# Tuning an antibody against the toxin CcdB

The starting design is an antibody Fv modelled against CcdB from unclassified Xanthomonadales. All structures and binding effects here are computed, and none is measured.

Target: MVIRRFDVYRNPEPRSTRSFPYLLVIQSELLDALPTVVVVPLVRTSMLGGRPAERLNPELIVDGEKVYMLTQQLGAVSIKSLTKYLSNLDAARDVITLALDFLFTGI

Starting design: VH: QVQLVQSGAEVKKPGASVKVSCKASGYTGPIPVMHWVRQAPGQGLEWIGEFITKDGETNYNEKFKSKATMTVDTSTNTAYMELSSLRSEDTAVYYCASFGVDIDLSFKSYWGQGTLVTVSS VL: DIQMTQSPSSLSASVGDRVTITCSASSSVSSVYWYQQKPGKAPKLLIYDTDSLQSGVPSRFSGSGSGTDYTFTISSLQPEDIATYYCQQFEYGPLTFGQGTKVEIK

Co-folded model of the target and the binder:
Amino acid sequence: MVIRRFDVYRNPEPRSTRSFPYLLVIQSELLDALPTVVVVPLVRTSMLGGRPAERLNPELIVDGEKVYMLTQQLGAVSIKSLTKYLSNLDAARDVITLALDFLFTGI
Amino acid sequence: QVQLVQSGAEVKKPGASVKVSCKASGYTGPIPVMHWVRQAPGQGLEWIGEFITKDGETNYNEKFKSKATMTVDTSTNTAYMELSSLRSEDTAVYYCASFGVDIDLSFKSYWGQGTLVTVSS
Amino acid sequence: DIQMTQSPSSLSASVGDRVTITCSASSSVSSVYWYQQKPGKAPKLLIYDTDSLQSGVPSRFSGSGSGTDYTFTISSLQPEDIATYYCQQFEYGPLTFGQGTKVEIK
């Protein structure tokens, strides 16, 4: 199984699935020897309790559902925990990349 | 401190309408989502619906879809719920609430003080 | 719609007693939320995501469960805990609450 950059997987943590239904892979598939992968949680718009930051937390669409990318909440998960592939958001790569660039460089 | 302050109690006759307001303060910017919940006397809590301020999307409990209309004025950070064609069974305390996950992954829950709407002939 | 059924509907216990309230969902949910409501007041969230304590909530309150069966516990009942408690699912529209459990002191 190859996990690709901008793949979206179902969040494997059952107790928070409503709030954070999806994890967005932001790690390059060229790093496929690593046992972990860096992901960003996607929060369901209806579960949003605070104001998302304009550039840092862009809105994305996963299977017709609106979510927000919580870029500053990125983390590593075991590759083995990512079992439910949903889609790939390469079509939104510019928006995702701008959010990541803003997080790390401020530009 | 985030506070939700609702308009005062209303007494209405059957067939009338009422508009309840809910002003949010202490937010930096618009409320992301506003919920409305009712509680009839001596009864439990019922969710009426939610208004998502970014795009104006509404999701109603089907039970209330023809009864309630939710709006938000983002310039004043004030949510409104209008109840139409009031009947005696619409007598209840109506709450606004803002709850959900903040950008720090913590869960936030804020409730207005409630607005009693009494429908009597 | 997912129905949330609490048990018991009411209970009476002494100060210091362990109090347990159950909440059953009509179909599987990922988590539940627990609220406290005192007479004349708005509900107050105590527990989110099944077992996470809201900020400022005393540690005597706890939650557990999964699937369709969830439990709320007060480890040592205090006089200020007299209230009605509600569970809520926040996963599927319409969002639904349990019918409530009234807790009183003997």
């Amino acid at each position: 199984m190859v996990i690709r950059r901008f793949d979206v997987y179902r969040n494997p943590e059952p107790r928070s699935t409503r709030s954070f239904p999806y994890l967005l892979v932001i790690q390059s598939e060229l790093l496929d020897a690593l046992p972990t992968v860096v992901v960003v949680p996607l929060v369901r718009t209806s579960m949003l309790g605070g104001r998302p930051a304009e550039r840092l937390n862009p809105e994305l669409i996963v299977d017709g559902e609106k979510v927000y990318m919580l870029t500053q909440q990125l983390g590593a998960v075991s590759i083995k925990s990512l079992t439910k592939y949903l889609s790939n958001l390469d079509a939104a790569r510019d928006v995702i990349t701008l959010a990541l660039d803003f997080l790390f460089t401020g530009i | 401190q985030v506070q939700l302050v609702q308009s005062g109690a209303e007494v209405k006759k059957p067939g009338a309408s009422v508009k309840v307001s809910c002003k949010a303060s202490g937010y930096t910017g618009p409320i992301p989502v506003m919920h409305w919940v009712r509680q009839a006397p001596g009864q439990g809590l019922e969710w009426i619906g939610e208004f998502i301020t970014k795009d104006g999307e509404t999701n109603y409990n089907e039970k209330f879809k023809s009864k309630a209309t939710m709006t938000v004025d983002t310039s004043t950070n004030t949510a409104y719920m209008e109840l139409s064609s009031l009947r005696s069974e619409d007598t209840a305390v109506y709450y606004c609430a803002s709850f959900g996950v903040d950008i720090d992954l913590s869960f936030k829950s804020y409730w207005g003080q409630g607005t009693l709407v009494t429908v009597s002939s | 719609d997912i129905q949330m059924t609490q048990s018991p509907s009411s209970l009476s216990a002494s100060v210091g007693d362990r109090v347990t309230i159950t909440c059953s969902a009509s179909s599987s949910v990922s988590s539940v939320y627990w609220y406290q409501q005192k007479p004349g007041k708005a509900p107050k969230l105590l527990i989110y995501d099944t077992d996470s304590l809201q900020s400022g909530v005393p540690s005597r309150f706890s939650g557990s469960g999964s699937g369709t069966d969830y439990t709320f516990t007060i480890s040592s009942l205090q006089p200020e805990d007299i209230a009605t408690y509600y569970c809520q699912q926040f996963e599927y529209g319409p969002l639904t609450f349990g019918q409530g459990t009234k807790v009183e002191i003997k």

Numbering runs sequentially along each chain. Binder residues carry VH or VL, and unprefixed residues belong to the target.

CDR-H3 lies against F20 and Q73 and pairs its backbone with M47 and G49. CDR-H1 covers S46 and the loop from L48 to R51, while CDR-L3 meets R18 and M47. Salt bridges join VH D55 to K66 and VL D51 to R15. Each trial modifies the incumbent, the best design so far, and is judged against it.

## 1. VH L105I

VH L105, in CDR-H3, rests against F20 and Q73. With isoleucine here, does the binder hold on any differently?

Yes, it is predicted to lose hold, and it cannot be placed reliably. Isoleucine branches nearer the backbone, which may crowd this spot.

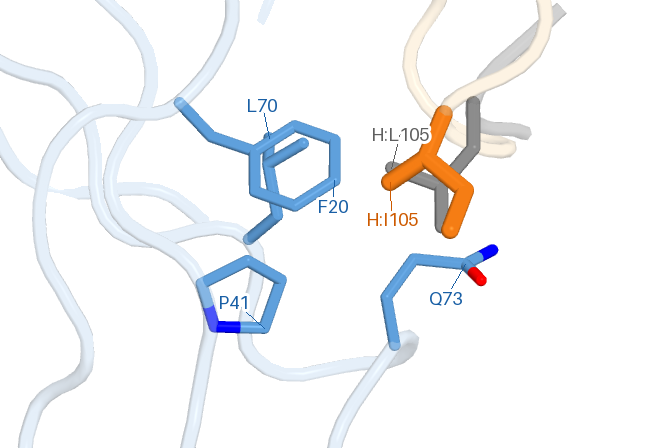
VH L105I near F20, P41, L70 and Q73, with the old side chain gray, the new one orange and target residues blue. In every panel, a dashed line is a polar contact in that particular model; a bond that most other predictions lack is treated as absent in the text.

## 2. VH D55E + VH V101T + VL E91T

VH D55 pairs with K66, VH V101 touches F20 and bonds to the M47 and G49 backbone, and VL E91 engages R18. Which way do these substitutions shift affinity?

Downward, by prediction, with no dependable pose. A hydroxyl may suit F20 less than valine's methyl does, but any of the three could be responsible.

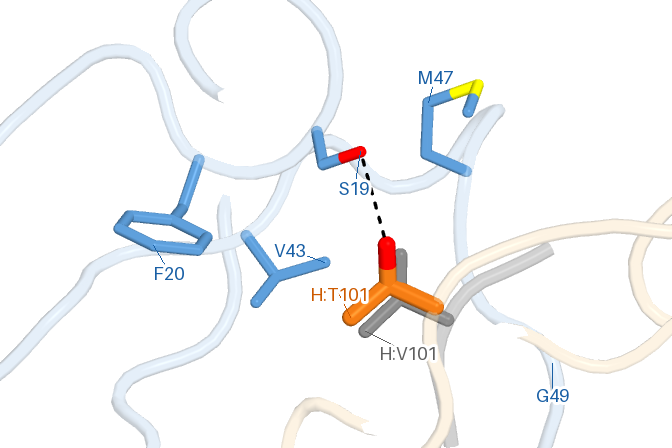
VH V101T beside F20, M47 and G49.

## 3. VH G29E + VL Y33T + VL F90S

VH G29 grazes R51, and VL Y33 grazes S19 and M47. VL F90 leans on M47 and bonds to R18 through its backbone. Would these substitutions hurt binding?

Yes, they are predicted to hurt, and the placement becomes uncertain. Removing two aromatic rings may leave M47 poorly covered.

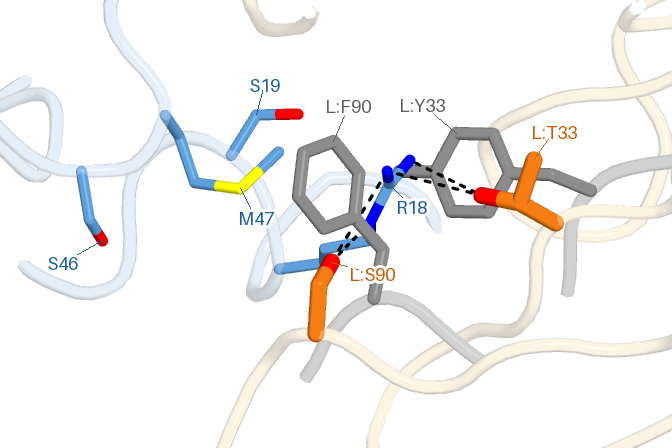
VL F90S and VL Y33T around R18, S19 and M47.

## 4. VH I103L

VH I103, in CDR-H3, makes a backbone hydrogen bond to Q73. Does leucine give a better, worse or equivalent binder?

A better one, as modelled, and it becomes the incumbent. Leucine reaches L48 and R51 and adds a backbone bond to Q72. VH L105 gains P41, although VH V101 leaves F20. Branching farther from the backbone probably lets the side chain settle against L48.

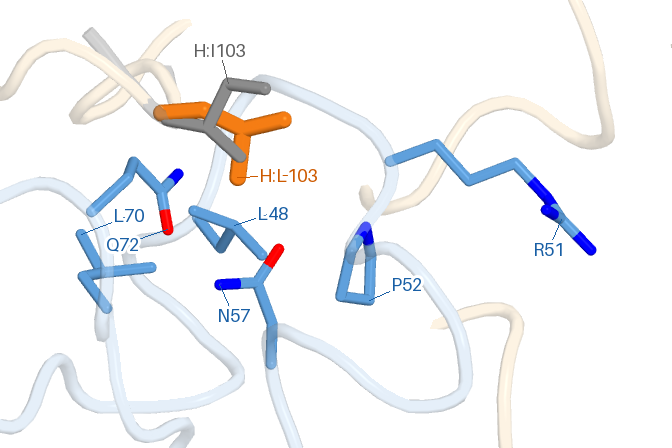
VH I103L among L48, R51, L70 and Q72.

## 5. VH S98A + VL E91R

VH S98 has no lasting target contact, while VL E91 lies against R18. Does this pair change the binder's hold?

Yes, the predicted hold is far weaker, with no trustworthy pose. Placing a positive charge beside R18 plausibly causes repulsion, though VH S98A may also disturb the base of CDR-H3.

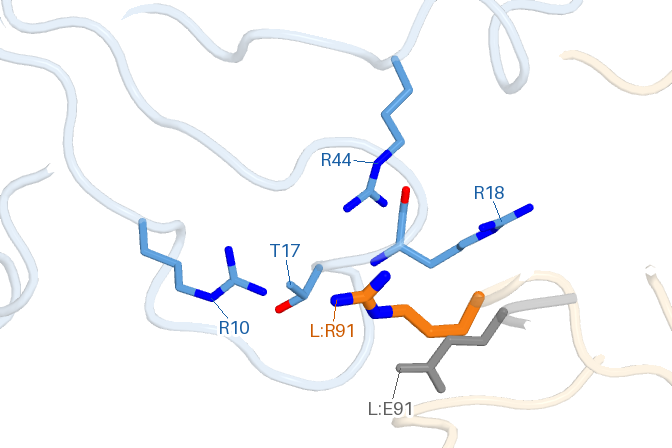
VL E91R, laid onto the earlier design's pose, near T17 and R18.

## 6. VH L103Y

VH L103 sits against L48 and R51, its backbone bonded to Q72 and Q73. Where does tyrosine send affinity?

Sharply downward, in the prediction, and no clear binding position emerges. The rigid ring is probably too bulky for the space leucine fills.

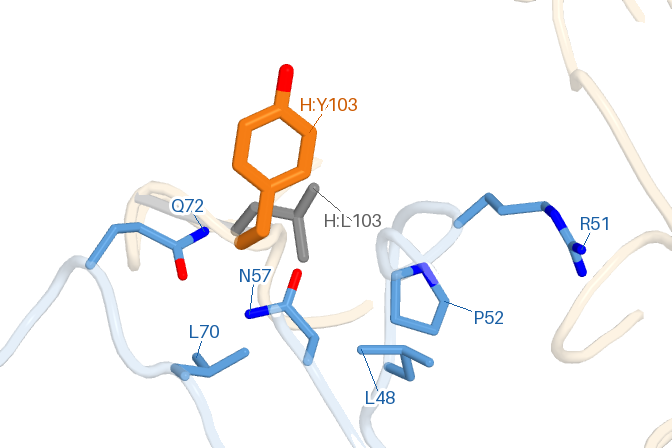
VH L103Y among L48, R51, P52 and Q72.

## 7. VH Y27F + VH F107I

VH Y27, in CDR-H1, hydrogen-bonds to the G49 backbone, and VH F107 brushes M47. Would these substitutions hurt?

Yes, they are predicted to hurt badly, leaving the pose unresolved. Phenylalanine lacks the hydroxyl for that bond, and losing the VH F107 ring may also unsettle CDR-H3.

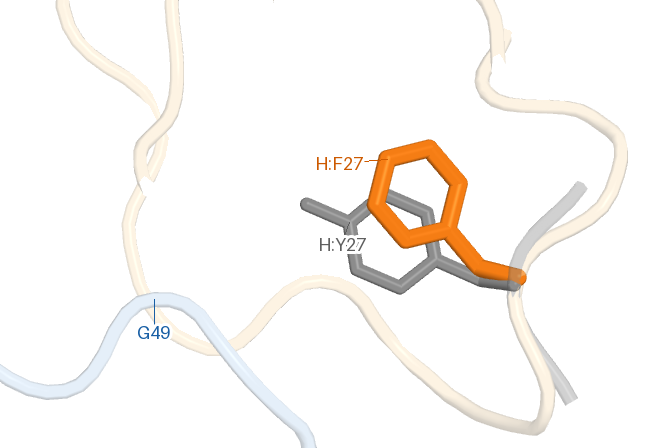
VH Y27F, laid onto the earlier design's pose, near G49.

## 8. VH Y27L + VH L103I + VH L105Q

VH Y27 bonds to G49, VH L103 meets L48 and R51, and VH L105 touches F20, P41, L70 and Q73. Is this variant better, worse or equivalent?

Far worse, as computed, and without a credible pose. It drops the hydroxyl again, undoes trial 4 and puts a polar amide on a largely hydrophobic patch. Each could contribute.

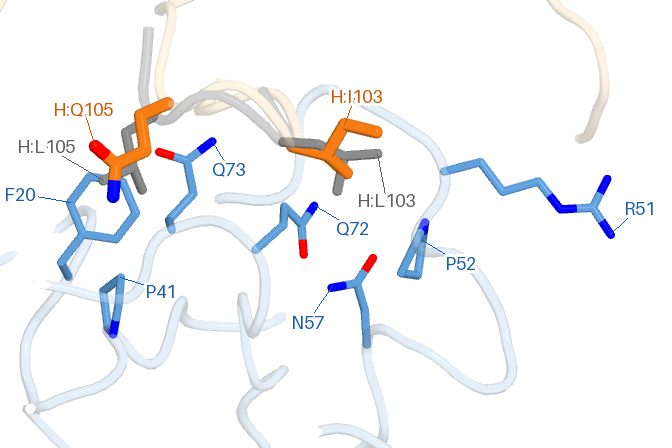
VH L103I and VH L105Q near F20, P41, R51, Q72 and Q73.

## 9. VH G100Y + VL D49Y

VH G100 skims M47 and G49, while VL D49, in CDR-L2, skims R15 and S19. Do tyrosines here alter the hold?

Yes, the binder is predicted to hold on better, and both carry forward. VH Y100 covers G49, and VL Y49 spreads over R15, S16 and F20. The rings likely fill underused space, though their shares cannot be separated.

Elsewhere, VH E50 gains a salt bridge to R18, VL S30 bonds to T17 and VH V101 trades S19 for F20. The CDR-H3 contacts with Q72 and P41 lapse.

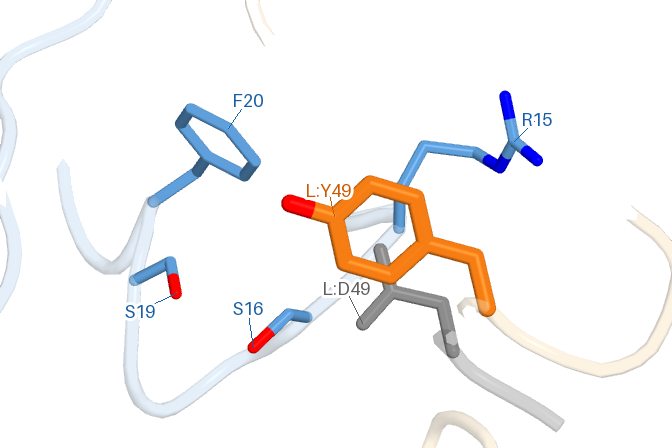
VL D49Y beside R15, S16, S19 and F20.

## 10. VH L105A

VH L105 now touches F20 and Q73. Which way does alanine move affinity?

Upward, by prediction, making this the incumbent. Alanine keeps both contacts, while VH V33 gains S46, VH V101 gains M47 and VH L103 gains G50. A smaller side chain may let the loop seat more closely.

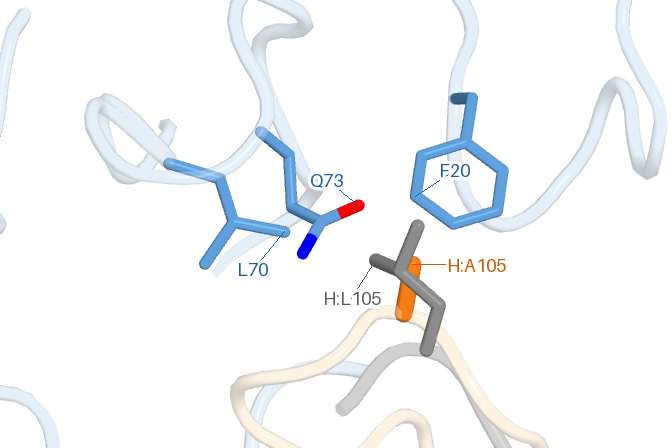
VH L105A facing F20, L70 and Q73.

## 11. VH V33A + VH D104N + VL E91D

VH V33 rests on S46, VH D104 grazes Q73, and VL E91 now touches and hydrogen-bonds to T17. Would these substitutions hurt?

No, they are predicted to help, and all three are kept. VH A33 only brushes S46, VH N104 still grazes Q73, and VL D91 touches T17 without the bond. VH L103 also loses G50, so the contacts do not explain the gain.

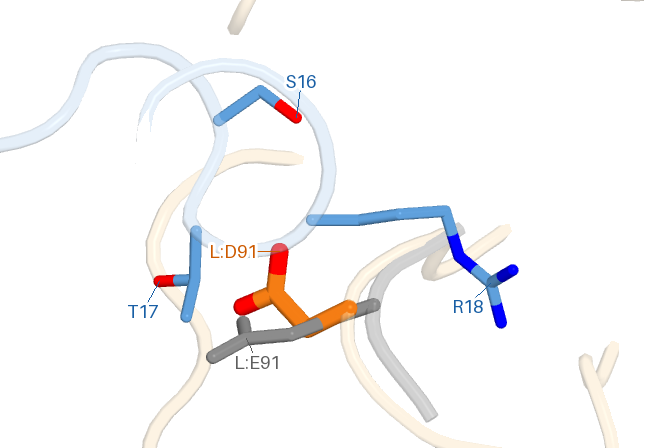
VL E91D near S16, T17 and R18.

## 12. VH K54F + VL Y92L + VL L95Y

VH K54, in CDR-H2, touches T45 and forms a salt bridge with E59. VL Y92 and VL L95 both lightly meet R18. Better binder, worse or equivalent?

Worse, as modelled, so the incumbent stays. VH F54 lies against T45, E59 and K66, VL Y95 bonds to R18, and VL L92 has no stable contact. The salt bridges to E59 and from VH E50 to R18 both vanish, which may outweigh the added packing.

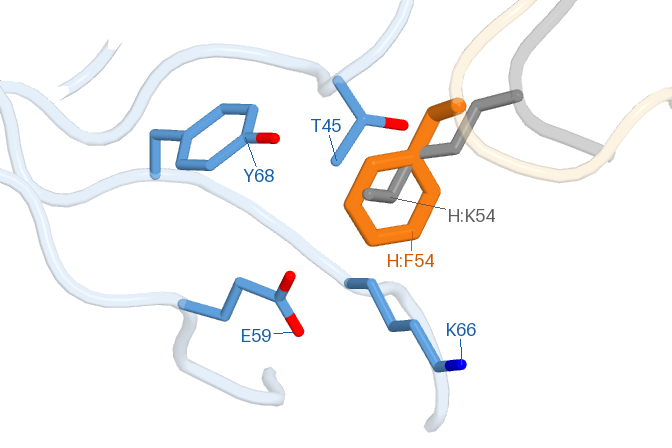
VH K54F among T45, E59, K66 and Y68.

## 13. VH A105Y + VL S31E

VH A105 touches F20 and Q73, and VL S31, in CDR-L1, bonds to the R15 backbone. Does the binder hold on differently with this pair?

Yes, it is predicted to lose much of its hold. VH Y105 adds L70 and a bond to Q73, and VL E31 bonds to S16 and T17. However, VH L103 loses Q72, VL S30 loses its T17 backbone bond and VL Y49 leaves F20. The larger side chains may displace useful neighbors.

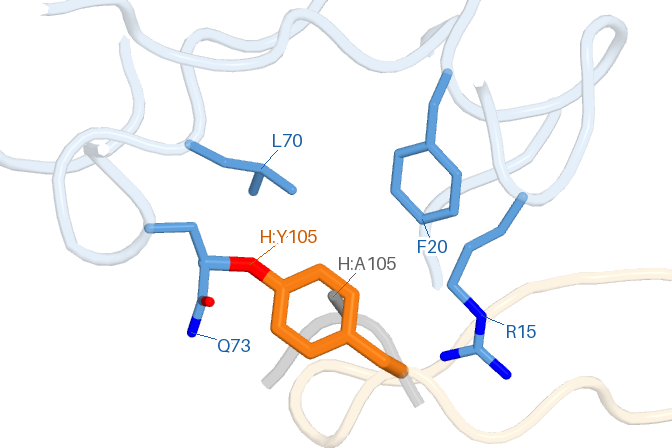
VH A105Y near R15, F20, L70 and Q73.

## 14. VH P32Y + VH D102I + VL Y49E

VH P32 lies on L48 and G49, VH D102 brushes L48 and L70, and VL Y49 covers R15, S16 and F20. In which direction does affinity move?

Downward, the prediction says. VH Y32 gives up L48 for a bond to G50, and VH I102 makes only slight contact. VL E49 forms a salt bridge with R15 but misses F20. The new polar contacts may not repay the lost hydrophobic ones.

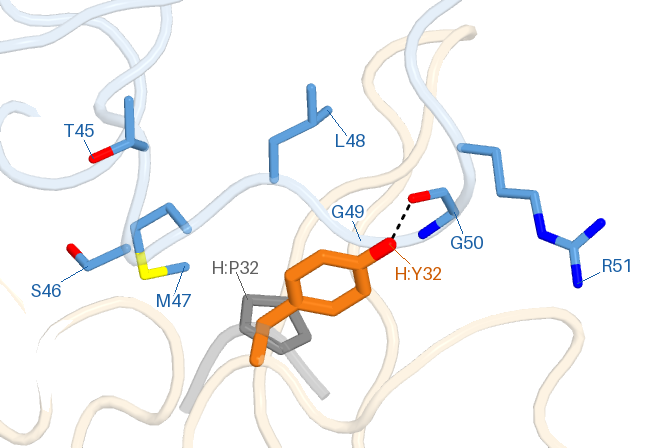
VH P32Y along L48, G49, G50 and R51.

## 15. VH Y100G + VL D91E

VH Y100 covers G49, and VL D91 touches T17. Would restoring both starting residues hurt?

Yes, it is predicted to hurt. VL E91 recovers its T17 bond, but VH G100 merely grazes M47, VH P32 loses G49 and VL Y49 loses F20. The ring at VH 100 may support the surrounding interface, though this pair does not isolate it.

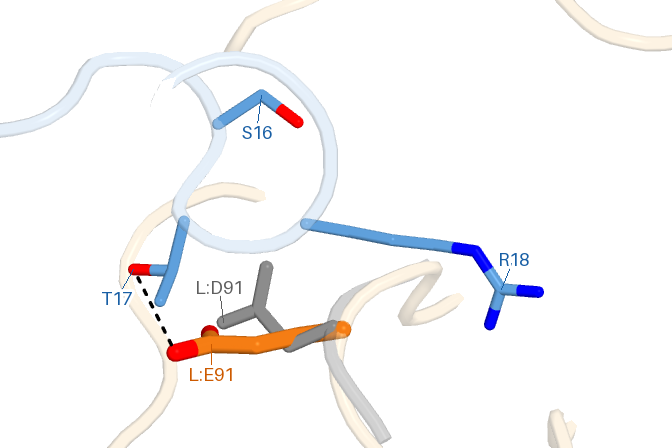
VL D91E near S16, T17 and R18.

## 16. VH T28E + VH G29N + VL F90Y

VH T28 and VH G29 skim G50 and R51. VL F90 rests on R18 and M47, with a backbone bond to R18. Is the variant better, worse or equivalent?

Worse, by computation. VH N29 bonds to G50 and meets R51, while VH E28 makes no lasting contact. VL Y90 keeps the packing but loses the backbone bond. That loss, or glycine's lost flexibility, could explain the drop.

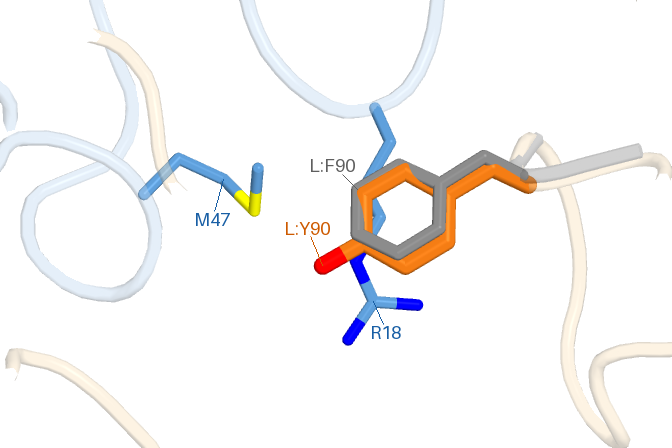
VL F90Y against R18 and M47.

## 17. VH F99I

VH F99, at the base of CDR-H3, only brushes M47. Does isoleucine change the hold?

Yes, it is predicted to weaken, and the incumbent stands. VH I99 still brushes M47, but VL Y49 loses F20. The phenylalanine may brace the neighboring loops from within.

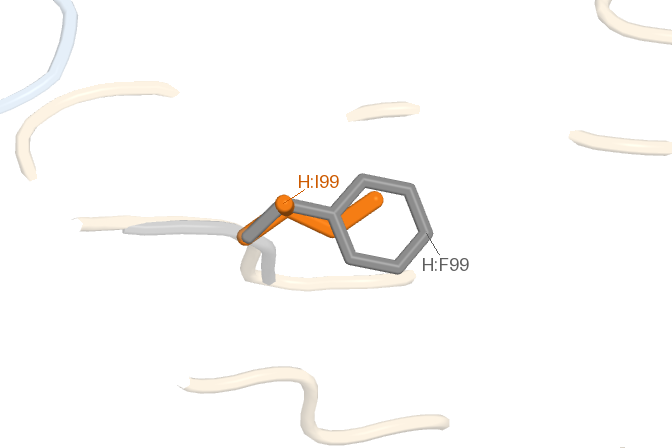
VH F99I, with no target residue close enough to be drawn.

## What this target wants

The best design comes from trial 11 and is predicted to bind far better than the start, with a confidently modelled interface. It carries VH V33A + VH G100Y + VH I103L + VH D104N + VH L105A + VL D49Y + VL E91D.

Final design: VH: QVQLVQSGAEVKKPGASVKVSCKASGYTGPIPAMHWVRQAPGQGLEWIGEFITKDGETNYNEKFKSKATMTVDTSTNTAYMELSSLRSEDTAVYYCASFYVDLNASFKSYWGQGTLVTVSS VL: DIQMTQSPSSLSASVGDRVTITCSASSSVSSVYWYQQKPGKAPKLLIYYTDSLQSGVPSRFSGSGSGTDYTFTISSLQPEDIATYYCQQFDYGPLTFGQGTKVEIK

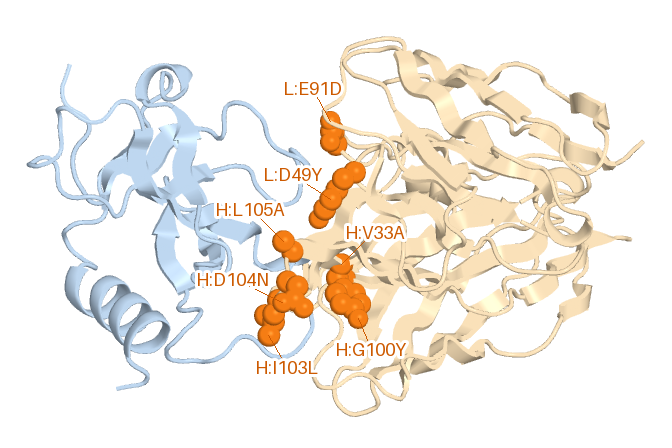
The whole final complex, with the target pale blue, the binder pale orange and side chains that differ from the start as orange spheres.

The predictions favor a closely fitted CDR-H3 across F20, M47, L48 and G49. Single substitutions give the firmest evidence: leucine at VH 103, alanine at VH 105 and phenylalanine at VH 99. VH V101 anchors this loop through backbone bonds to M47 and G49.

Combined substitutions suggest aromatic cover from VH Y100 over G49, VL Y49 over R15 and F20, and VL F90 over R18 and M47, with VH P32 against L48. Around these, the favored design pairs VH E50 with R18 and VH K54 with E59. Small polar side chains at VL S30, VL S31 and VL D91 meet the loop from R15 to T17.

The predictions argue against tyrosine at VH 103 and isoleucine at VH 99, 103 or 105. Less directly, they discourage bulk at VH 105, a positive charge at VL 91 and removing the VH Y27 hydroxyl. Extra contacts are no guarantee of better predicted binding, especially when existing ones are displaced.